Biochemist: The target is a CBS domain protein from Halobacteria: MSLDDLMRTDVVTTAPETPVDKVAAVMRDENVGSVVVVADGTPVGLVTDRDIAVRVAAGGEDPSTLTAESAMTPDPVTVDDDTGVFDLCTTMCDHEVRRMPVTDDGELVGIVTLDDLIVLLTAELGNLAGVIGAESPPY

The starting minibinder is: SKEEKIKKIKKLIKEMIEDLEKLLPKLRKYNYYYGYYYDFGYYYDDEYYSEPLKEVLKELKNFFETNVPKLINLLQ

Structural biologist: All structures and binding effects here are computed, so experiments might show something different.

Biochemist: The first design makes the binder substitutions Leu20→Ile and Phe40→Tyr. Leu20 touches target Leu121, and Phe40 lies against target Leu46, Arg99, Pro101 and Ile111. What happens?

Structural biologist: Predicted affinity falls, so the starting design remains the template we build on. Ile20 adds target Thr122, but Tyr40 loses its contacts and the binder shifts. Its hydroxyl may suit that largely nonpolar patch poorly, though either substitution could be responsible.

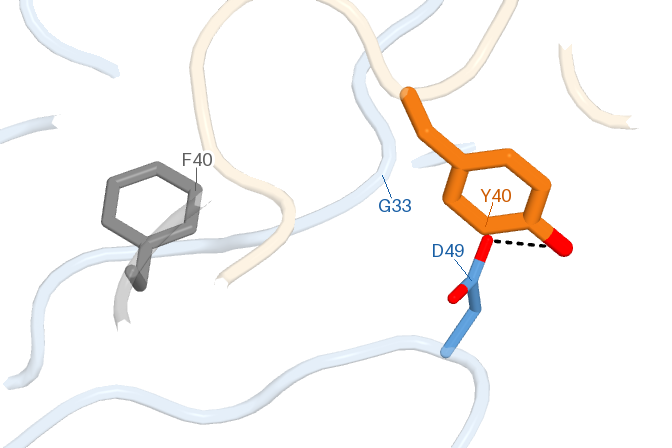
Phe40→Tyr near target Gly33 and Asp49, with the old binder overlaid on the new pose; old side chains are gray, new ones orange and target residues blue. Dashes in these pictures mark polar contacts in a single prediction; only those that persist from model to model count as bonds in the text.

Biochemist: What about Glu3→Lys, Asn31→Gly and Ser50→Arg? Only Asn31 has a steady partner, target Arg98.

Structural biologist: Predicted binding holds level, and the template stays. Arg50 forms a salt bridge with target Glu96, while Gly31 only grazes Arg98, so gain and loss may cancel.

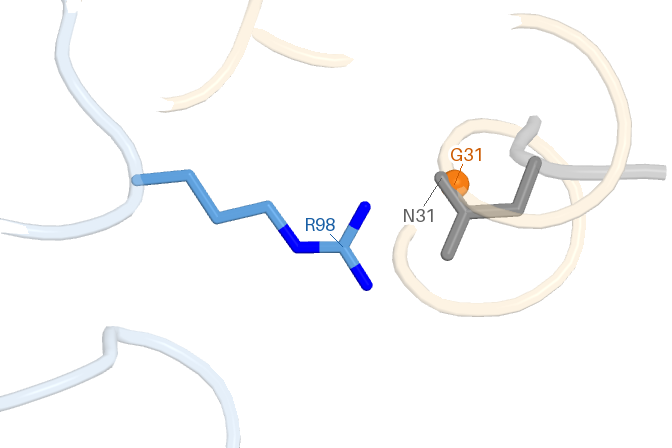
Asn31→Gly beside target Arg98.

Biochemist: And Ile13→Thr with Leu23→Ile? In the first helix, Ile13 meets target Leu125, Leu128 and Ala129, and Leu23 meets Ile118.

Structural biologist: They are predicted to diminish binding. Smaller, polar Thr13 hardly reaches its partners, and Ile23 loses Ile118. Both probably loosen the hydrophobic seam between the helices.

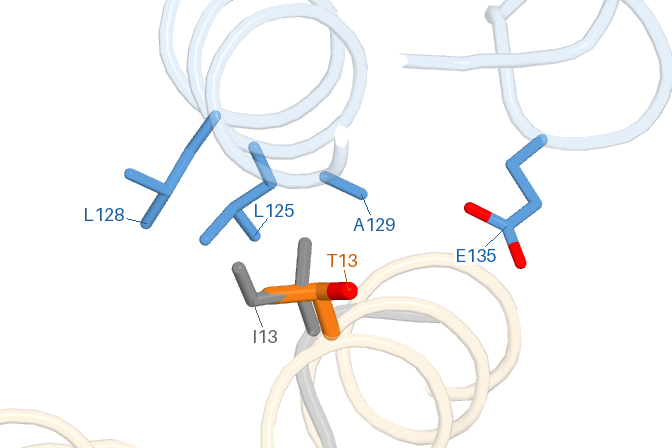
Ile13→Thr, overlaid, with target Leu125, Leu128, Ala129 and Glu135.

Biochemist: Now Arg28→Glu, Tyr43→Pro and Ile72→Glu. Arg28 brushes target Arg98, Tyr43 rests on target Arg50, and Ile72 has no steady partner.

Structural biologist: Predicted affinity is about unchanged, as is the template. None of the new residues holds a contact, so the old contacts seem dispensable.

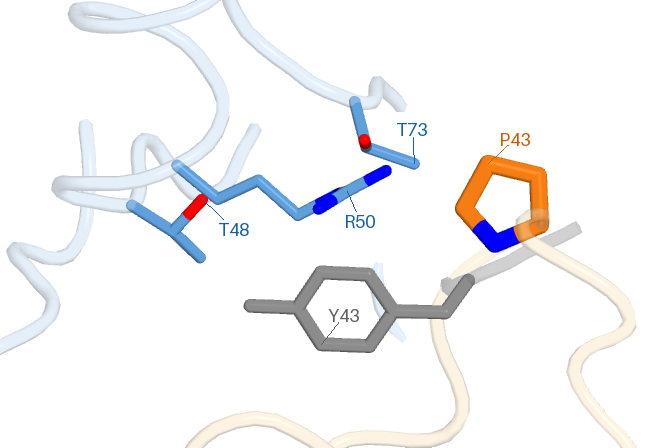
Tyr43→Pro with target Thr48, Arg50 and Thr73.

Biochemist: How about Leu24→His and Leu71→Met? Leu24 contacts target Asp115 and Ile118, while Leu71 skims Leu128.

Structural biologist: This is a far poorer predicted binder, with no reliable placement on the target. Polar histidine in the hydrophobic seam is my suspect, but Met71 cannot be cleared.

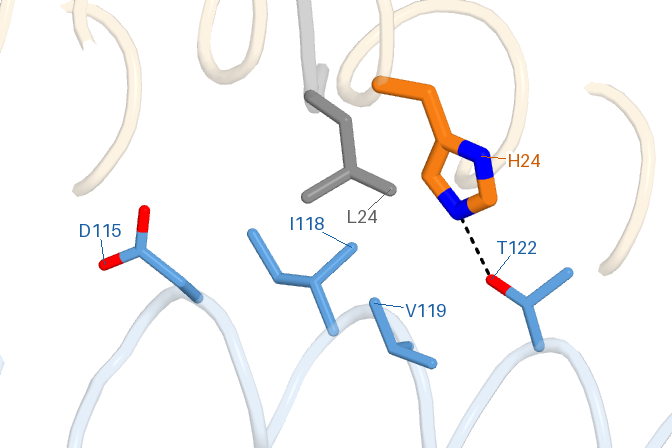
Leu24→His with target Asp115, Ile118, Val119 and Thr122.

Biochemist: Tyr42, in a loop, covers target Leu46, Thr73 and Pro76, and Leu53 leans on target Arg98. What do Tyr42→Pro and Leu53→Glu do?

Structural biologist: They are predicted to impair binding severely, leaving the complex uncertain. Proline removes a broad ring and constrains the loop, while glutamate puts charge in place of nonpolar packing. Either could be costly.

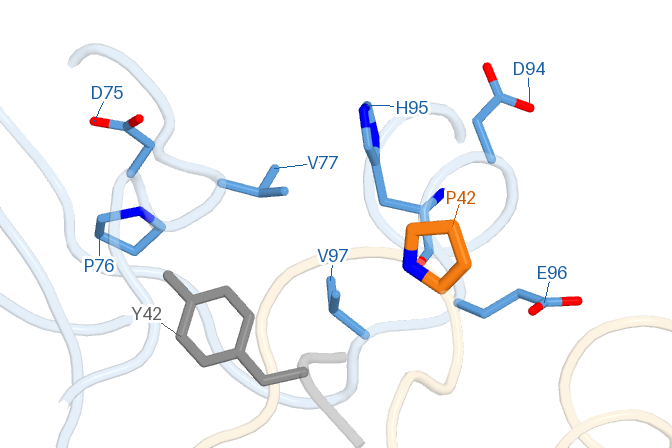
Tyr42→Pro, laid onto the earlier pose, with target Asp75 to Val77 and Asp94 to Val97.

Biochemist: Suppose Phe40→Tyr comes with Tyr37→Asn, where Tyr37 touches target Thr48?

Structural biologist: Predicted binding scarcely moves, and the template stays. Yet both positions lose contact, and binder Asp39 loses its backbone hydrogen bonds to target Arg98 and Arg99. The contacts don't explain this, but Tyr40 evidently isn't always costly.

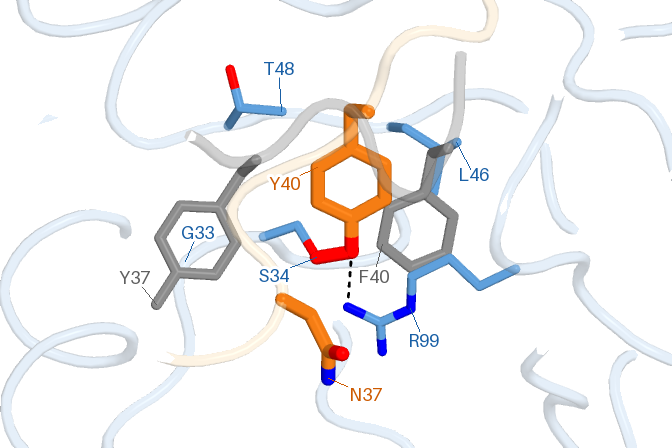
Phe40→Tyr and Tyr37→Asn, overlaid, with target Gly33, Ser34, Leu46, Thr48 and Arg99.

Biochemist: And Lys2→Val with Glu21→Gln? Lys2 has no steady partner, and Glu21 just reaches target Thr122.

Structural biologist: Predicted affinity drops. Their contacts look the same, although binder Asp39 no longer leans on target Arg98. The cause is unclear.

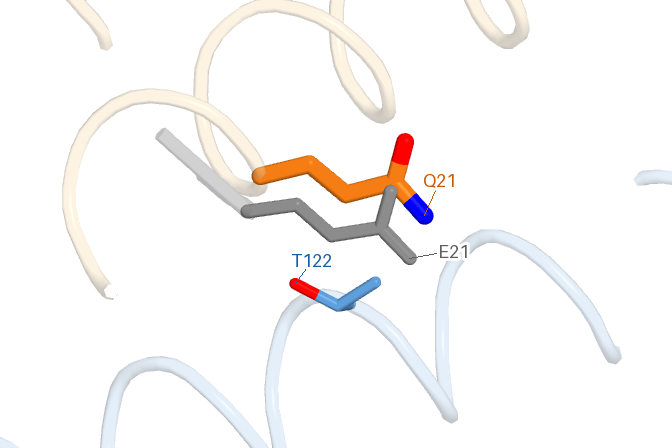
Glu21→Gln beside target Thr122.

Biochemist: What of Lys10→Arg and Asn31→Arg? Lys10 grazes target Ala129, Ile132 and Gly133, and Asn31 touches Arg98.

Structural biologist: They make a poorer predicted binder. Arg10 hydrogen-bonds to the Ala129 backbone, but Arg31 sits near target Arg98, which loses its backbone bond to binder Asp39. Repulsion between the arginines may outweigh the gain.

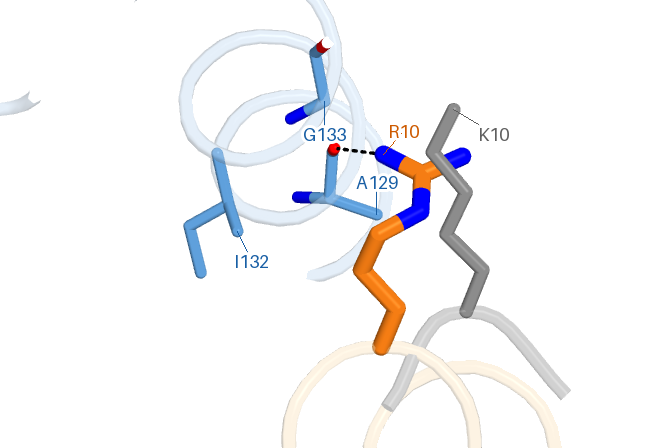
Lys10→Arg with target Ala129, Ile132 and Gly133.

Biochemist: Then take Asn31→Glu with Phe64→Leu. Phe64, in the third helix, meets target Phe86, Cys89 and Leu121.

Structural biologist: The pair is predicted to boost binding and becomes the template. Leu64 keeps Phe86 and Cys89, binder Leu60 gains target Cys93, and binder Lys61 forms a salt bridge with target Asp94. A slimmer side chain may let the helix settle. Glu31 lies near like-charged target Asp115, so its role is unclear.

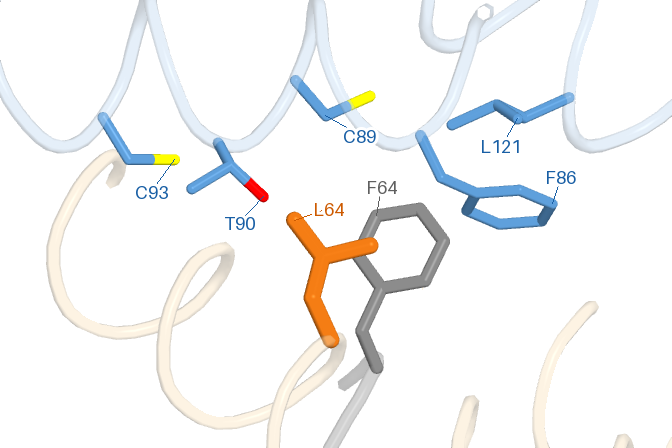
Phe64→Leu with target Phe86, Cys89, Thr90, Cys93 and Leu121.

Biochemist: From there, what about Leu23→Gly, Leu24→Ala and Leu64→Gln? Leu23 brushes target Ile118, Leu24 presses against it, and Leu64 touches Phe86 and Cys89.

Structural biologist: Predicted affinity falls steeply, and no dependable pose emerges. Stripping hydrophobic bulk from both long helices probably undermines the interface, and glycine may also destabilize the first.

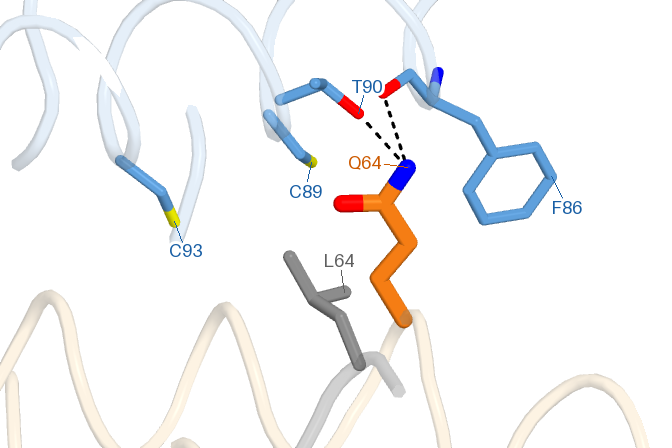
Leu64→Gln with target Phe86, Cys89, Thr90 and Cys93.

Biochemist: And Leu27→Glu, Leu57→Tyr and Val68→Ala? Leu27 contacts target Arg98, Leu114 and Asp115; Leu57 contacts Cys93, Glu96 and Leu114; Val68 contacts Phe86.

Structural biologist: They are predicted to diminish binding greatly, with no trustworthy complex. Glutamate could repel Asp115, tyrosine could crowd its site, and alanine could leave a gap. I can't separate those effects.

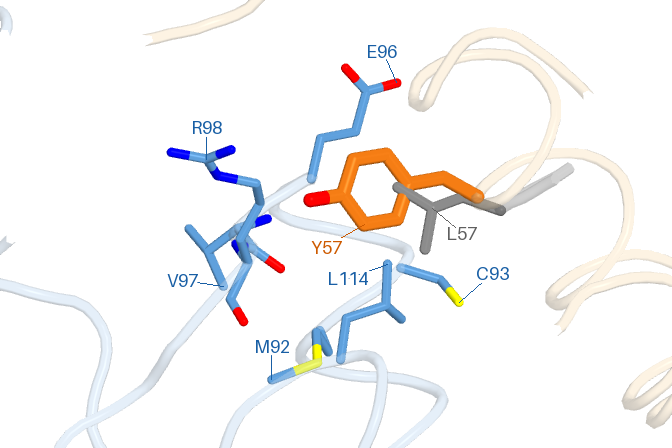
Leu57→Tyr with target Met92, Cys93, Glu96, Val97, Arg98 and Leu114.

Biochemist: What if it is Leu57→Ser, with Tyr30→Phe? Tyr30 only skims target Arg98.

Structural biologist: It is a comparable predicted binder, so the template stands. Phe30 has no steady partner and Ser57 keeps only Cys93, but binder Leu53 picks up target Glu96 and Val97, perhaps compensating.

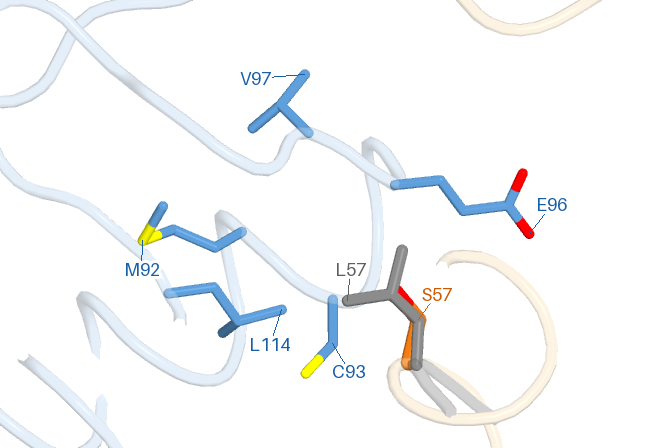
Leu57→Ser with target Met92, Cys93, Glu96, Val97 and Leu114.

Biochemist: Consider Tyr43→Pro, Glu51→Lys and Leu64→Met. In this template only Leu64 has steady partners, target Phe86 and Cys89.

Structural biologist: They are predicted to improve binding, and all carry forward. Met64 keeps those partners, Pro43 touches target Thr73, and Lys51 makes no lasting contact. Flexible methionine may fit more snugly, and lysine may suit this acidic target, but neither is isolated.

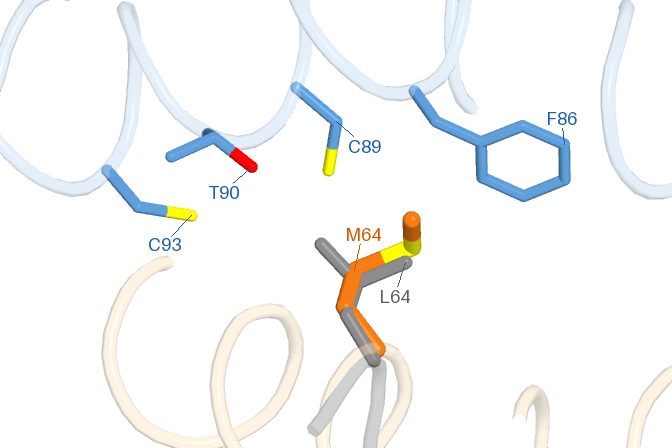
Leu64→Met with target Phe86, Cys89, Thr90 and Cys93.

Biochemist: What about Val68→Met and Leu75→Met? Val68 touches target Phe86, and Leu75 grazes Leu128 and Ile132.

Structural biologist: Predicted affinity holds steady, and the template stays. Met68 keeps Phe86 and Met75 meets its partners more fully, suggesting these sites tolerate methionine without rewarding it.

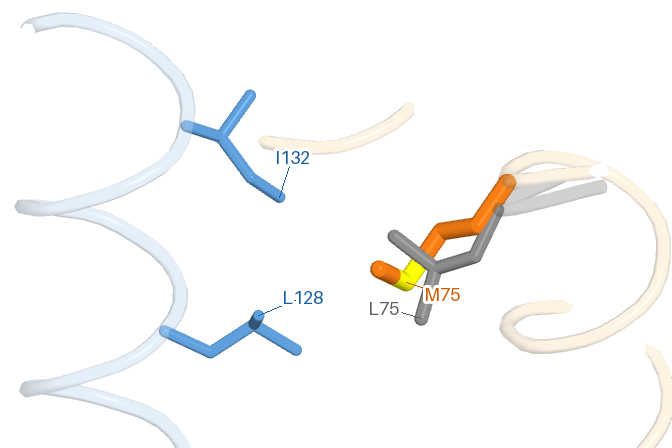
Leu75→Met with target Leu128 and Ile132.

Biochemist: And Tyr36→Trp with Asp39→Glu, in the middle helix? Tyr36 touches target Gly33. Asp39 hydrogen-bonds backbone to backbone with target Arg98 and Arg99, and forms a salt bridge with the latter.

Structural biologist: Predicted binding is much the same, so neither is kept. Trp36 adds Arg99, and Glu39 preserves the bonds and bridge, presumably because backbone and charge are conserved.

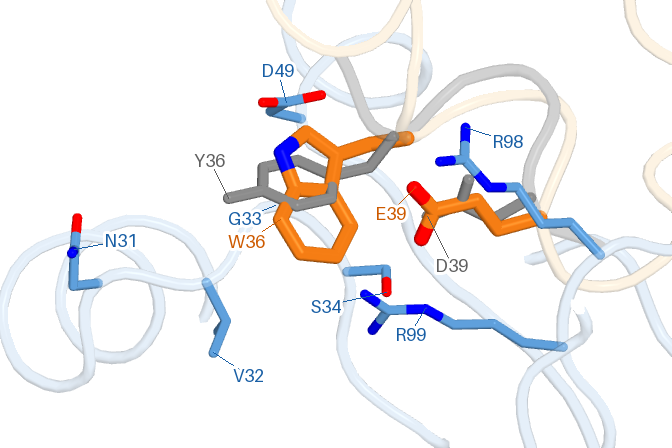
Asp39→Glu and Tyr36→Trp with target Asn31 to Ser34, Asp49, Arg98 and Arg99.

Biochemist: How do Arg28→Glu and Pro52→Val fare? Arg28 now forms a salt bridge with target Asp115, and Pro52 has no steady partner.

Structural biologist: Predicted affinity rises, making this the template. Glu28 gives up the bridge and only brushes target Arg98, which gains a hydrogen bond from binder Tyr49. Val52 makes no steady contact, but removing proline may relax the third helix. Glu28 appeared in a neutral design earlier, so its share is uncertain.

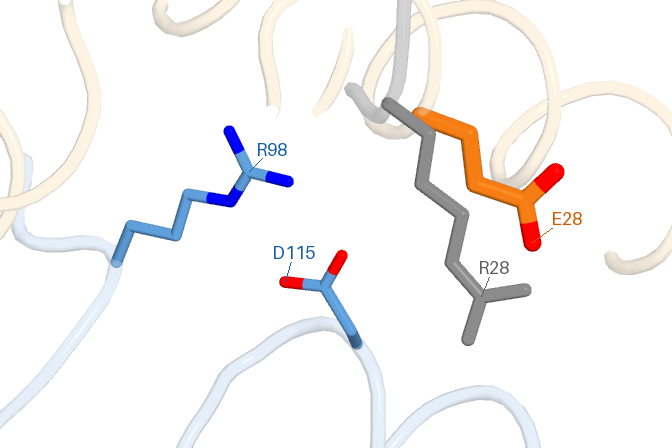
Arg28→Glu with target Arg98 and Asp115.

Biochemist: What about Leu23→Met and Lys70→Glu? Leu23 contacts target Ile118, and Lys70 has no steady partner.

Structural biologist: They leave predicted binding level and the template intact. Met23 keeps Ile118, apparently an adequate hydrophobic stand-in, and Glu70 stays out of contact.

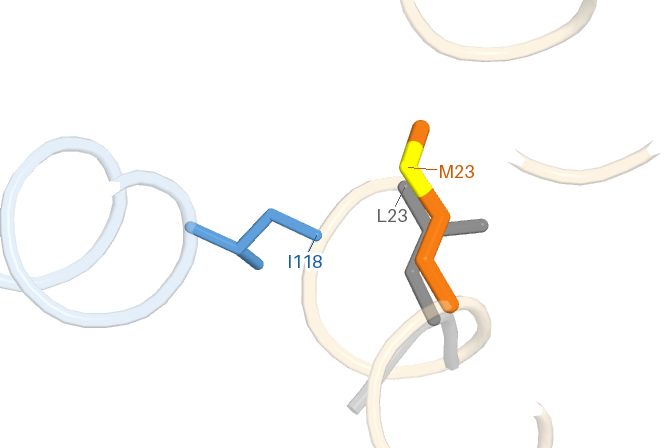
Leu23→Met beside target Ile118.

Biochemist: And Leu23→Met with Leu12→Lys and Leu57→Ser? Leu12 has no steady partner, while Leu57 meets target Met92, Cys93, Glu96 and Leu114.

Structural biologist: That is a poorer predicted binder. Met23 keeps Ile118, but Ser57 retains only Cys93. Both were tolerated before, so Lys12 may disturb the binder's fold, or Leu57 may matter more in this template.

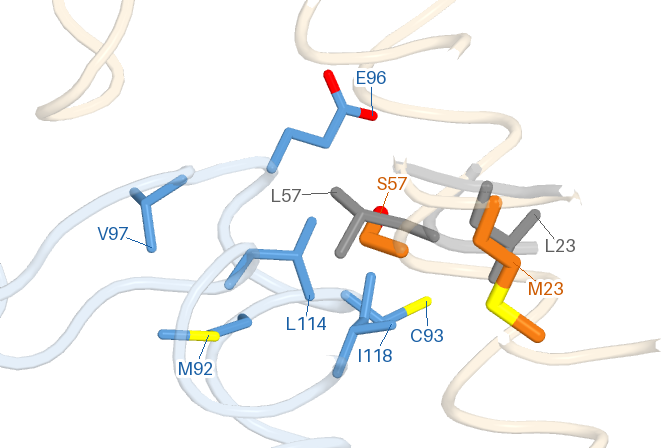
Leu57→Ser and Leu23→Met with target Met92, Cys93, Glu96, Val97, Leu114 and Ile118.

Biochemist: Which design is best overall?

Structural biologist: The current template, a far better predicted binder than the start, carrying Arg28→Glu, Asn31→Glu, Tyr43→Pro, Glu51→Lys, Pro52→Val and Phe64→Met: SKEEKIKKIKKLIKEMIEDLEKLLPKLEKYEYYYGYYYDFGYPYDDEYYSKVLKEVLKELKNFMETNVPKLINLLQ

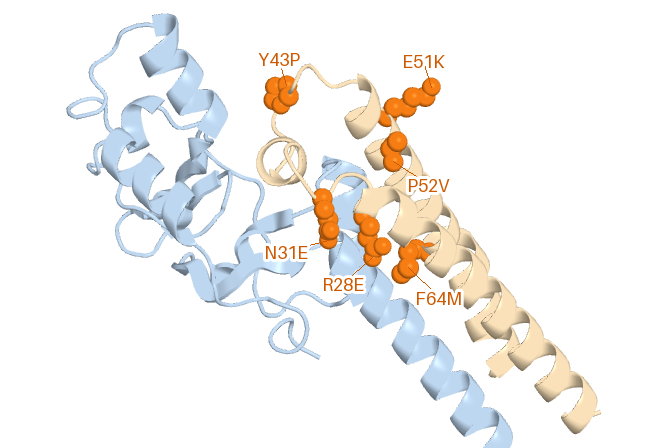
The final complex, target pale blue and binder pale orange, with changed side chains as orange spheres.

Biochemist: So what does this target want?

Structural biologist: The predictions favor a hydrophobic stripe on the binder's first helix, including Ile13, Leu20, Leu23, Leu24 and Leu27, along the target helix from Leu114 to Ile132. On the third helix, they favor leucine or methionine at 64 against target Phe86 and Cys89, with Leu57 and Leu60 at target Cys93 and Lys61 pairing with target Asp94. Between those helices, the best design keeps an acidic residue at 39 against target Arg99, and aromatic Phe40 and Tyr42 over target Leu46.

They argue against small or polar residues in the stripe, arginine at 31 near target Arg98, and proline at 42 combined with glutamate at 53. Because the substitutions came in groups, each preference is an inference, and extra contacts alone often bring no predicted gain.